The surface this antibody Fv covers runs across several strands, a short helix and nearby loops, mixing acidic side chains with hydrophobic ones. It belongs to an (S)-ureidoglycine aminohydrolase cupin domain-containing protein from Microbacterium. All structures and binding changes described here are a model's predictions, not experimental observations.

Target: MTRLEPFQPLDVAAVDVAGISVPDDLRLEGEPSTGFIDVAVVGDTTVGIWEMTAGSMRDIEADEVFVVVSGEATVELIGEDGQVTRTIELRAGSLCRLETGMLTRWHVPVALRKVYILRDIEPEP

Starting design: VH: QVQLQESGPGLVKPSQTLSLTCSFSGFSLNEFRGSVGWIRQPSGKGLEWLAHIRRTGRKYYNPSLKSRLTISKDTSKNQVSLKITSVTAADTAVYFCARLSGMAVALDSWGQGTLVTVSS VL: DIQMTQSTSSLSASVGDRVTITCRASQSILLYLNWYQQKPGKAVKLLIYWADILKSGVPSRFSGSGSGTDYTLTISSLQQEDFATYFCQQQNFKTLTFGQGTKLEIK

This is the structural model for those sequences.
Amino acid sequence: MTRLEPFQPLDVAAVDVAGISVPDDLRLEGEPSTGFIDVAVVGDTTVGIWEMTAGSMRDIEADEVFVVVSGEATVELIGEDGQVTRTIELRAGSLCRLETGMLTRWHVPVALRKVYILRDIEPEP
Amino acid sequence: QVQLQESGPGLVKPSQTLSLTCSFSGFSLNEFRGSVGWIRQPSGKGLEWLAHIRRTGRKYYNPSLKSRLTISKDTSKNQVSLKITSVTAADTAVYFCARLSGMAVALDSWGQGTLVTVSS
Amino acid sequence: DIQMTQSTSSLSASVGDRVTITCRASQSILLYLNWYQQKPGKAVKLLIYWADILKSGVPSRFSGSGSGTDYTLTISSLQQEDFATYFCQQQNFKTLTFGQGTKLEIK
Repeated sequence: MTRLEPFQPLDVAAVDVAGISVPDDLRLEGEPSTGFIDVAVVGDTTVGIWEMTAGSMRDIEADEVFVVVSGEATVELIGEDGQVTRTIELRAGSLCRLETGMLTRWHVPVALRKVYILRDIEPEP
Repeated sequence: QVQLQESGPGLVKPSQTLSLTCSFSGFSLNEFRGSVGWIRQPSGKGLEWLAHIRRTGRKYYNPSLKSRLTISKDTSKNQVSLKITSVTAADTAVYFCARLSGMAVALDSWGQGTLVTVSS
Repeated sequence: DIQMTQSTSSLSASVGDRVTITCRASQSILLYLNWYQQKPGKAVKLLIYWADILKSGVPSRFSGSGSGTDYTLTISSLQQEDFATYFCQQQNFKTLTFGQGTKLEIK
């Protein structure tokens, strides 16, 4: 499968990412699909590529940092009362941190591709 | 169509290790945002979560049982396994494998369960 | 550690009744509250997630509501096939906790 090998750069834009339709119960607009592929494990982190096609959906986030490679999104953060508490705009070059449990709405007018770095930490001892 | 099926020994003697395998189809753990895990139910009692494992290999255990539990995966075989050491009669239960969806934050698909009896 | 309490362990009702099952968390939780249906000999079935989102394929007579510590599952017009045990469940991405269950018996 596609792997980020040491000293061998990967063209993120050229990697095939197979998408799955967003379930109807989480879809807000259009017919978006999401997909991902892990390409490397570095220390306690997993590095991969994520894609969302045009549309809108509700989502819940993981502990990650990501950089947008292409596309656009408006992402709303949803508070405990169900109201939007904050909104961010994403475009190519956007670097963003998400935390586990953030409830979000993604509005993607042009398919968005991002590289994510997920924390993959075992509970010790 | 997502399906999960538990496989276990049926009968285990006290102090032995209980080994369970979940075989699933209709998804691959590497392509699934979420995890696969184990829940048990003693006869006439409630559901007790035991452990789950993500595609990344990250493992989560019920703290009250953690010292006795080991969860593992074999992604190429679409399998997740659980071991419970030093079993007693209290471990007699139906054991379920289930899929935890990262989008729904819920156990969206369950197996039918397999009965394991610990007989002294 | 969050404890989930279903104060009613057993409840009897007739076909056509409106039934409400309650679940209380020991501390305020986000909308990570789920409801499951269990019938003897059958796989457990997810009904509701995020407190109030109906899982695809679940009949519209089921609904969920609540926030903070208090959550409810409602069956608007009970059917014979709804005879089952209902569990609430929460999770914090590390651990999962179930309520004790409410057995719904049809008169």

Heavy and light chain residues carry the prefixes H: and L:, and target residues have none. Numbering is sequential along each chain.

The first mutant combines H:R33→K and H:V105→A. The arginine forms a salt bridge with D59 and a hydrogen bond to the I60 backbone, while the valine rests against I60. Predicted binding is much stronger, and this becomes the working design. Lysine keeps the arginine's interactions, and alanine only grazes I60. Nearby, H:M103 reaches D59 and L:L31 reaches L103, while L:Y32 leaves I60. The smaller side chains may let their neighbours settle, but the contacts do not explain so large a gain.

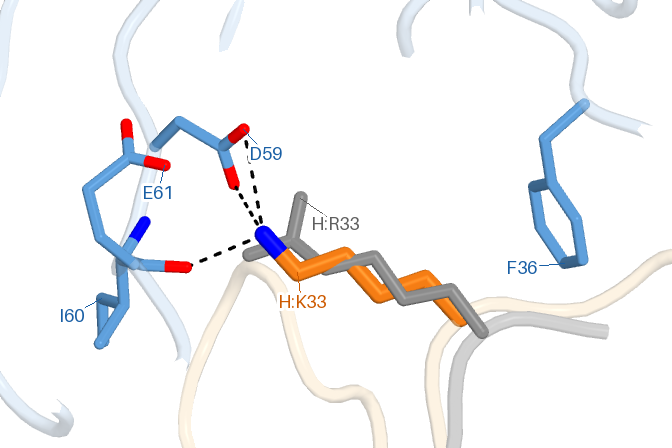
H:R33→K beside D59 and I60, with the old side chain gray, the new one orange and target residues blue. In every panel, a dashed line is a polar contact in that particular model; the discussion ignores those that don't recur across predictions.

L:L30→Y and L:F93→G replace a leucine lying against E80 and a phenylalanine covering I60, T100 and G101. The pair is predicted to destabilize the complex and is set aside. Tyrosine hydrogen bonds to the I78 backbone and spreads over G79, E80, M102 and L103, but glycine makes no lasting contact. Losing the phenyl ring probably costs more than the tyrosine returns.

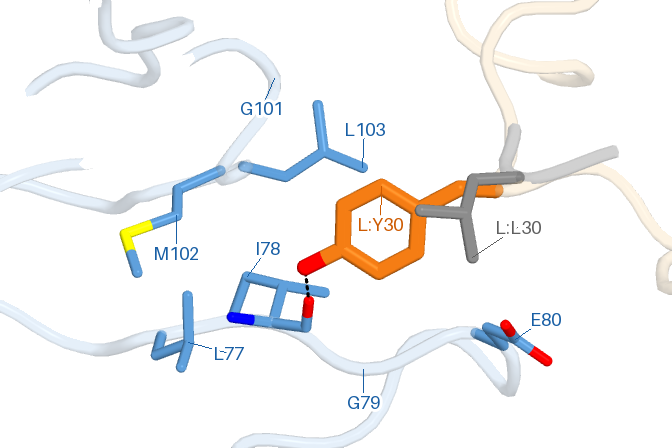
L:L30→Y with I78, G79, E80, M102 and L103.

The next mutant pairs L:F93→G with H:R58→K, at an arginine resting on D120 and I121. Predicted binding is reduced, so the working design stands. Lysine lies against D120 and E122, and glycine again gives up the ring's contacts. The shared mutation points to L:F93 as the likely cause, though neither mutant isolates it.

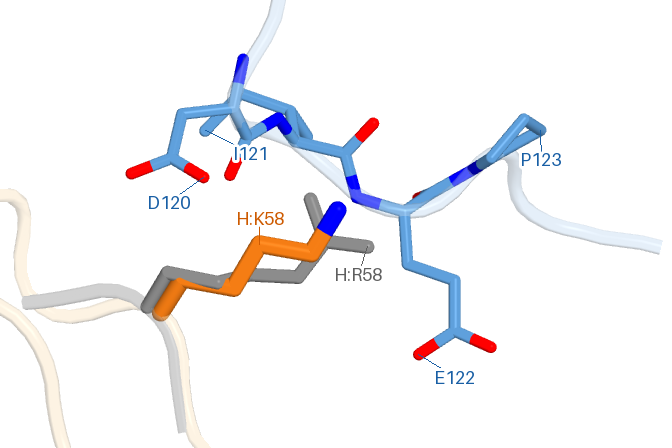
H:R58→K near D120, I121 and E122.

H:M103→N changes a methionine touching L26, M57 and D59, and L:W50→T a tryptophan spanning R58, D59, I60 and L103. Together they are predicted to be beneficial, and both join the working design. Asparagine stays against L26 and hydrogen bonds to D59, while threonine retains only L103. An amide plausibly suits the D59 carboxylate better than a nonpolar chain does, although removing the bulky tryptophan may also contribute.

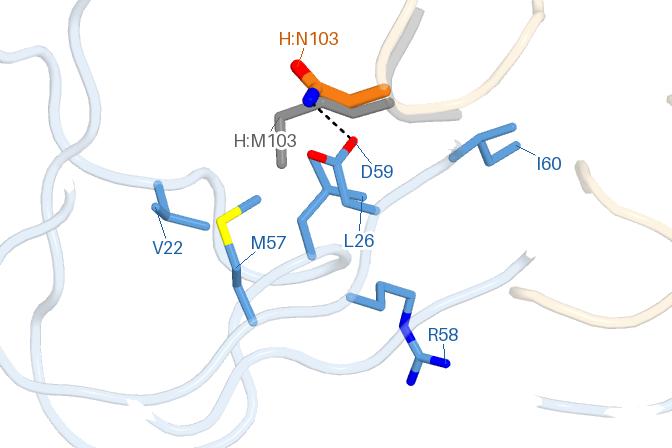
H:M103→N among L26, M57 and D59.

L:Y32→L and L:I53→N come next. The tyrosine hydrogen bonds to the G101 backbone and leans on L103, and the isoleucine contacts the target's R58. Predicted binding is weaker, and neither is kept. Asparagine hydrogen bonds to R58, but leucine hardly reaches I60 or L103. L:T50 also loses L103 and L:S56 its hydrogen bonds to D25, suggesting a looser fit across the light chain.

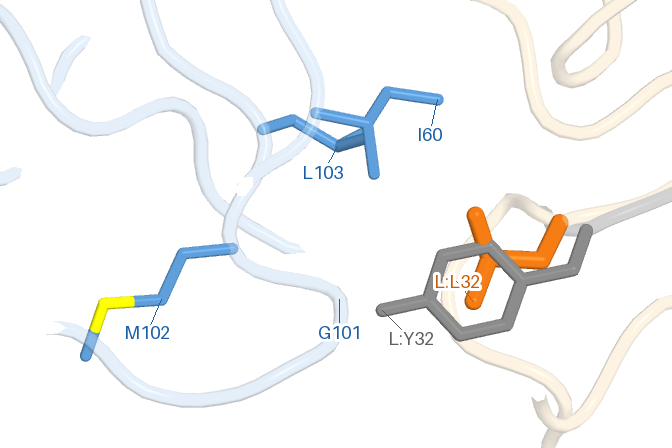
L:Y32→L with I60, G101 and L103.

In CDR-H3, H:G102→S and H:N103→V replace a glycine that skims I60 and the asparagine engaging L26 and D59. This mutant is predicted to be strongly deleterious and is dropped. Serine still only skims I60, and valine keeps L26 but cannot hydrogen bond to D59. H:K33 also loses its bond to the I60 backbone. Leaving these polar groups without their partners is a likely cost.

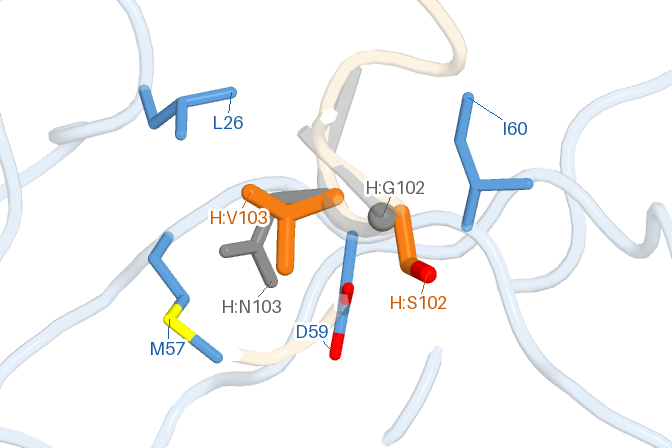
H:N103→V and H:G102→S near L26, D59 and I60.

H:N103→G alters the same neighbour of L26 and D59, now with L:F93→Y at the ring over I60, T100 and G101. Predicted binding is far weaker, so both are discarded. Glycine makes only glancing contact, tyrosine holds only T100, and L:S56 no longer bonds to D25. A new hydrogen bond from H:R55 to Y116 apparently cannot offset these losses.

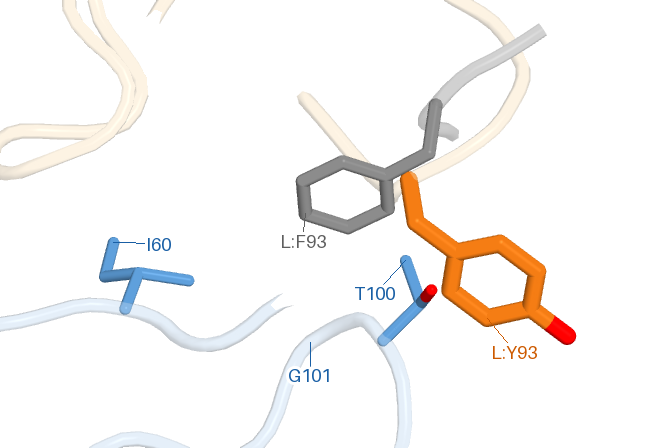
L:F93→Y beside I60, T100 and G101.

In the working design, H:R58 lies along D120, I121 and E122, with a salt bridge and a backbone hydrogen bond to D120. H:R58→K is now combined with H:N103→H, at the L26 and D59 site. The result is predicted to be about neutral and is not adopted. Histidine preserves the asparagine's interactions, while lysine merely touches D120 and E122. This suggests that histidine can serve D59, and that this salt bridge to D120 is dispensable.

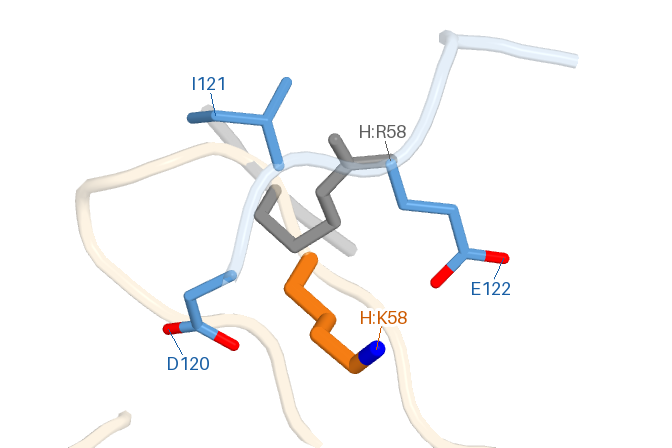
H:R58→K alongside D120, I121 and E122.

H:K59→R and H:A104→E affect residues that just brush E122 and I60, respectively. Predicted binding is essentially unchanged, as is the working design. Arginine gains a salt bridge with E122, but glutamate brings a negative charge close to D25. Attraction and repulsion may cancel, or both may matter little.

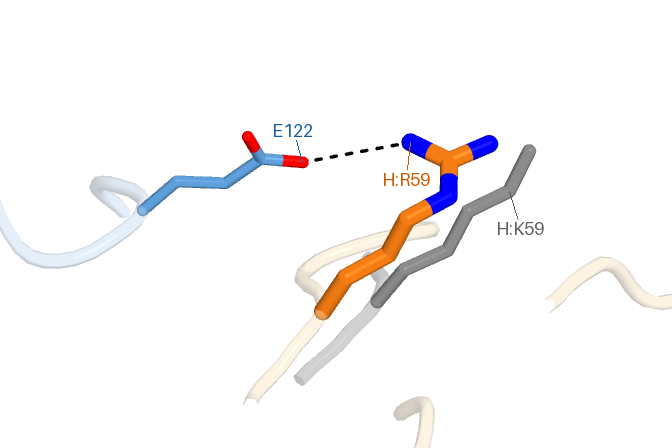
H:K59→R next to E122.

H:R58→E and H:N103→Q return to the side chains bonded to D120 and D59. They are predicted to destabilize the complex and are left behind. Glutamate hydrogen bonds to the I121 backbone but sits near the like-charged D120. Glutamine, slightly longer than asparagine, touches L26 and D59 without the hydrogen bond. Either repulsion or the missing bond could account for the decline.

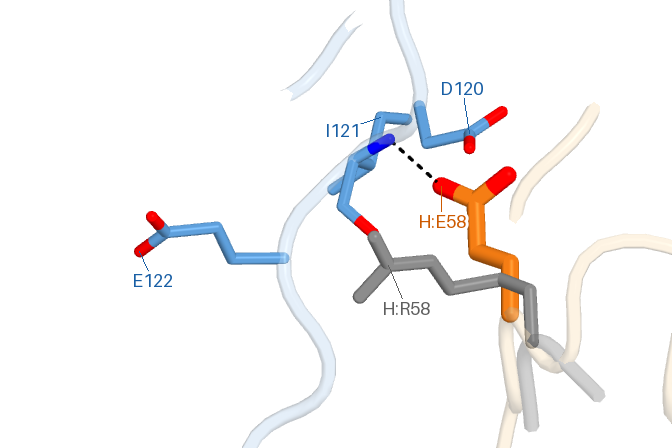
H:R58→E with D120, I121 and E122.

H:R55 rests on F36 and forms a salt bridge with D38. When H:R55→Y accompanies H:R58→K, at the partner of D120, predicted binding is greatly reduced and the mutant is rejected. Tyrosine scarcely meets D38, L118 or D120, and lysine again touches D120 and E122. Since that lysine also appears in a neutral mutant, losing H:R55 is the likelier cause.

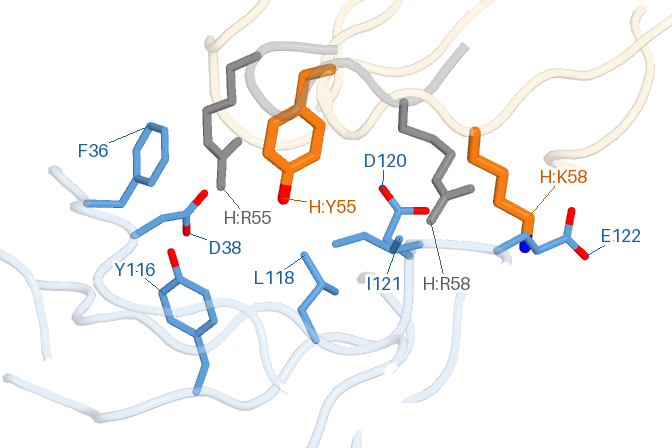
H:R58→K and H:R55→Y with F36, D38, D120 and E122.

H:R54→V and H:R55→H replace adjacent arginines, the first only grazing L118 and D120, the second engaging F36 and D38. The combination is predicted to be deleterious and is not kept. Valine has no stable contact, while histidine stays on F36 and hydrogen bonds to D38. A mostly uncharged imidazole seems only a partial substitute for arginine here.

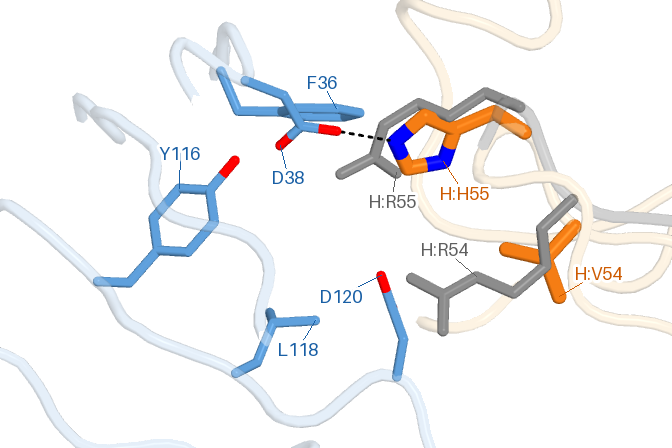
H:R55→H and H:R54→V near F36, D38, L118 and D120.

H:K33→W and H:R58→Y put aromatic rings in place of the lysine bonded to D59 and I60 and the arginine bonded to D120. Predicted binding is about unchanged, and the working design stays. Tryptophan lies against F36, Y116 and L118, tyrosine follows D120, I121 and E122, and H:N103 gains a backbone hydrogen bond with I60. These contacts may make up for the lost salt bridges.

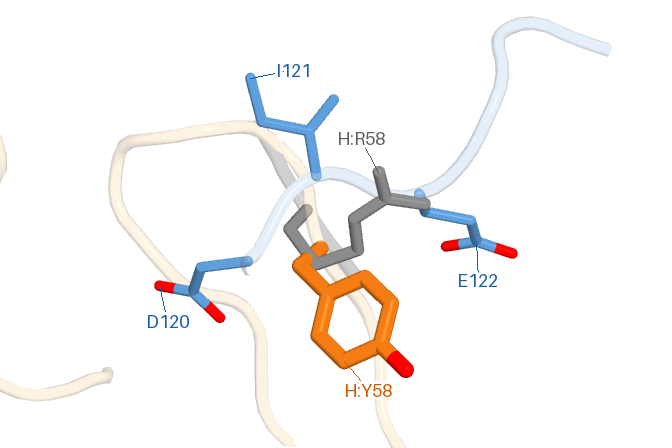
H:R58→Y beside D120, I121 and E122.

H:R55→W and L:K55→N change the arginine at F36 and D38 and a lysine salt-bridged to D25. This pair is predicted to destabilize the complex severely and is dropped. The model cannot place the mutant reliably, so there are no contacts to interpret. Removing positive partners for both aspartates is a plausible reason.

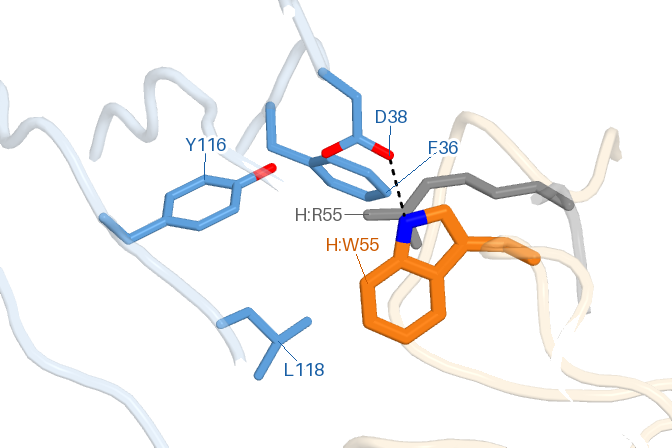
H:R55→W with F36, D38, Y116 and L118.

L:L30→K and L:Y32→I replace the leucine against E80 and the tyrosine that bonds to G101 and touches L103. Predicted binding is improved, and both are carried forward. Lysine keeps the contact with E80 and adds a salt bridge, while isoleucine rests on L103. In CDR-H2, H:R54 and H:T56 gain contacts around D120, though H:R58 leaves I121, and L:T50 loses L103. The new charge pair is a reasonable explanation, but its effect cannot be separated from the isoleucine's.

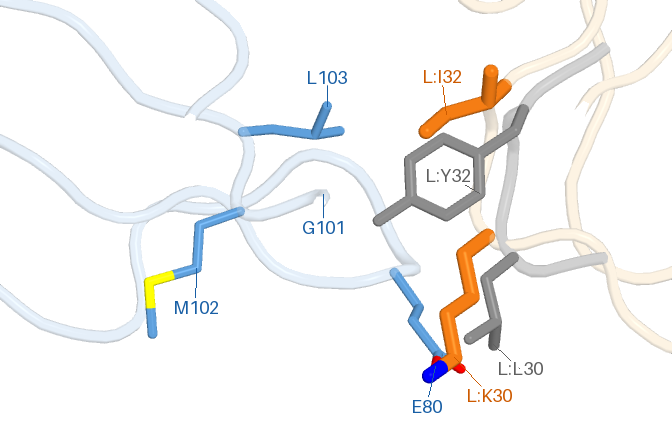
L:Y32→I and L:L30→K near E80, G101 and L103.

The best design in the series carries H:R33→K, H:M103→N, H:V105→A, L:L30→K, L:Y32→I and L:W50→T. Its predicted binding is much stronger than the starting design's, and its interface is modelled with confidence.

Final design: VH: QVQLQESGPGLVKPSQTLSLTCSFSGFSLNEFKGSVGWIRQPSGKGLEWLAHIRRTGRKYYNPSLKSRLTISKDTSKNQVSLKITSVTAADTAVYFCARLSGNAAALDSWGQGTLVTVSS VL: DIQMTQSTSSLSASVGDRVTITCRASQSIKLILNWYQQKPGKAVKLLIYTADILKSGVPSRFSGSGSGTDYTLTISSLQQEDFATYFCQQQNFKTLTFGQGTKLEIK

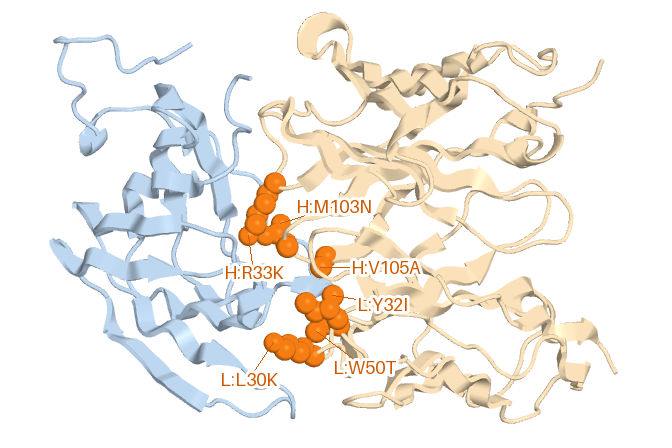
The final complex, with the target pale blue, the binder pale orange and side chains that differ from the start as orange spheres.

The predictions favor a binder that meets this target's carboxylates with positive charges: H:R55 at D38 above all, along with H:K33 at D59, H:R54 at D120, L:K55 at D25 and L:K30 at E80. At H:103 they favor a side chain that touches L26 while hydrogen bonding to D59, as asparagine and histidine do. Nonpolar contact comes from L:F93 over I60, T100 and G101, and from L:L31 and L:I32 on L103, while L:Y49 and L:S56 hydrogen bond to D25. H:33 and H:58 appear more tolerant, jointly accepting aromatic rings.

Because every mutation comes in a pair, these preferences remain inferences. The predictions argue against aromatic replacements for H:R55, glycine at L:93, side chains at H:103 that lose the bond to D59, and a negative charge beside D120.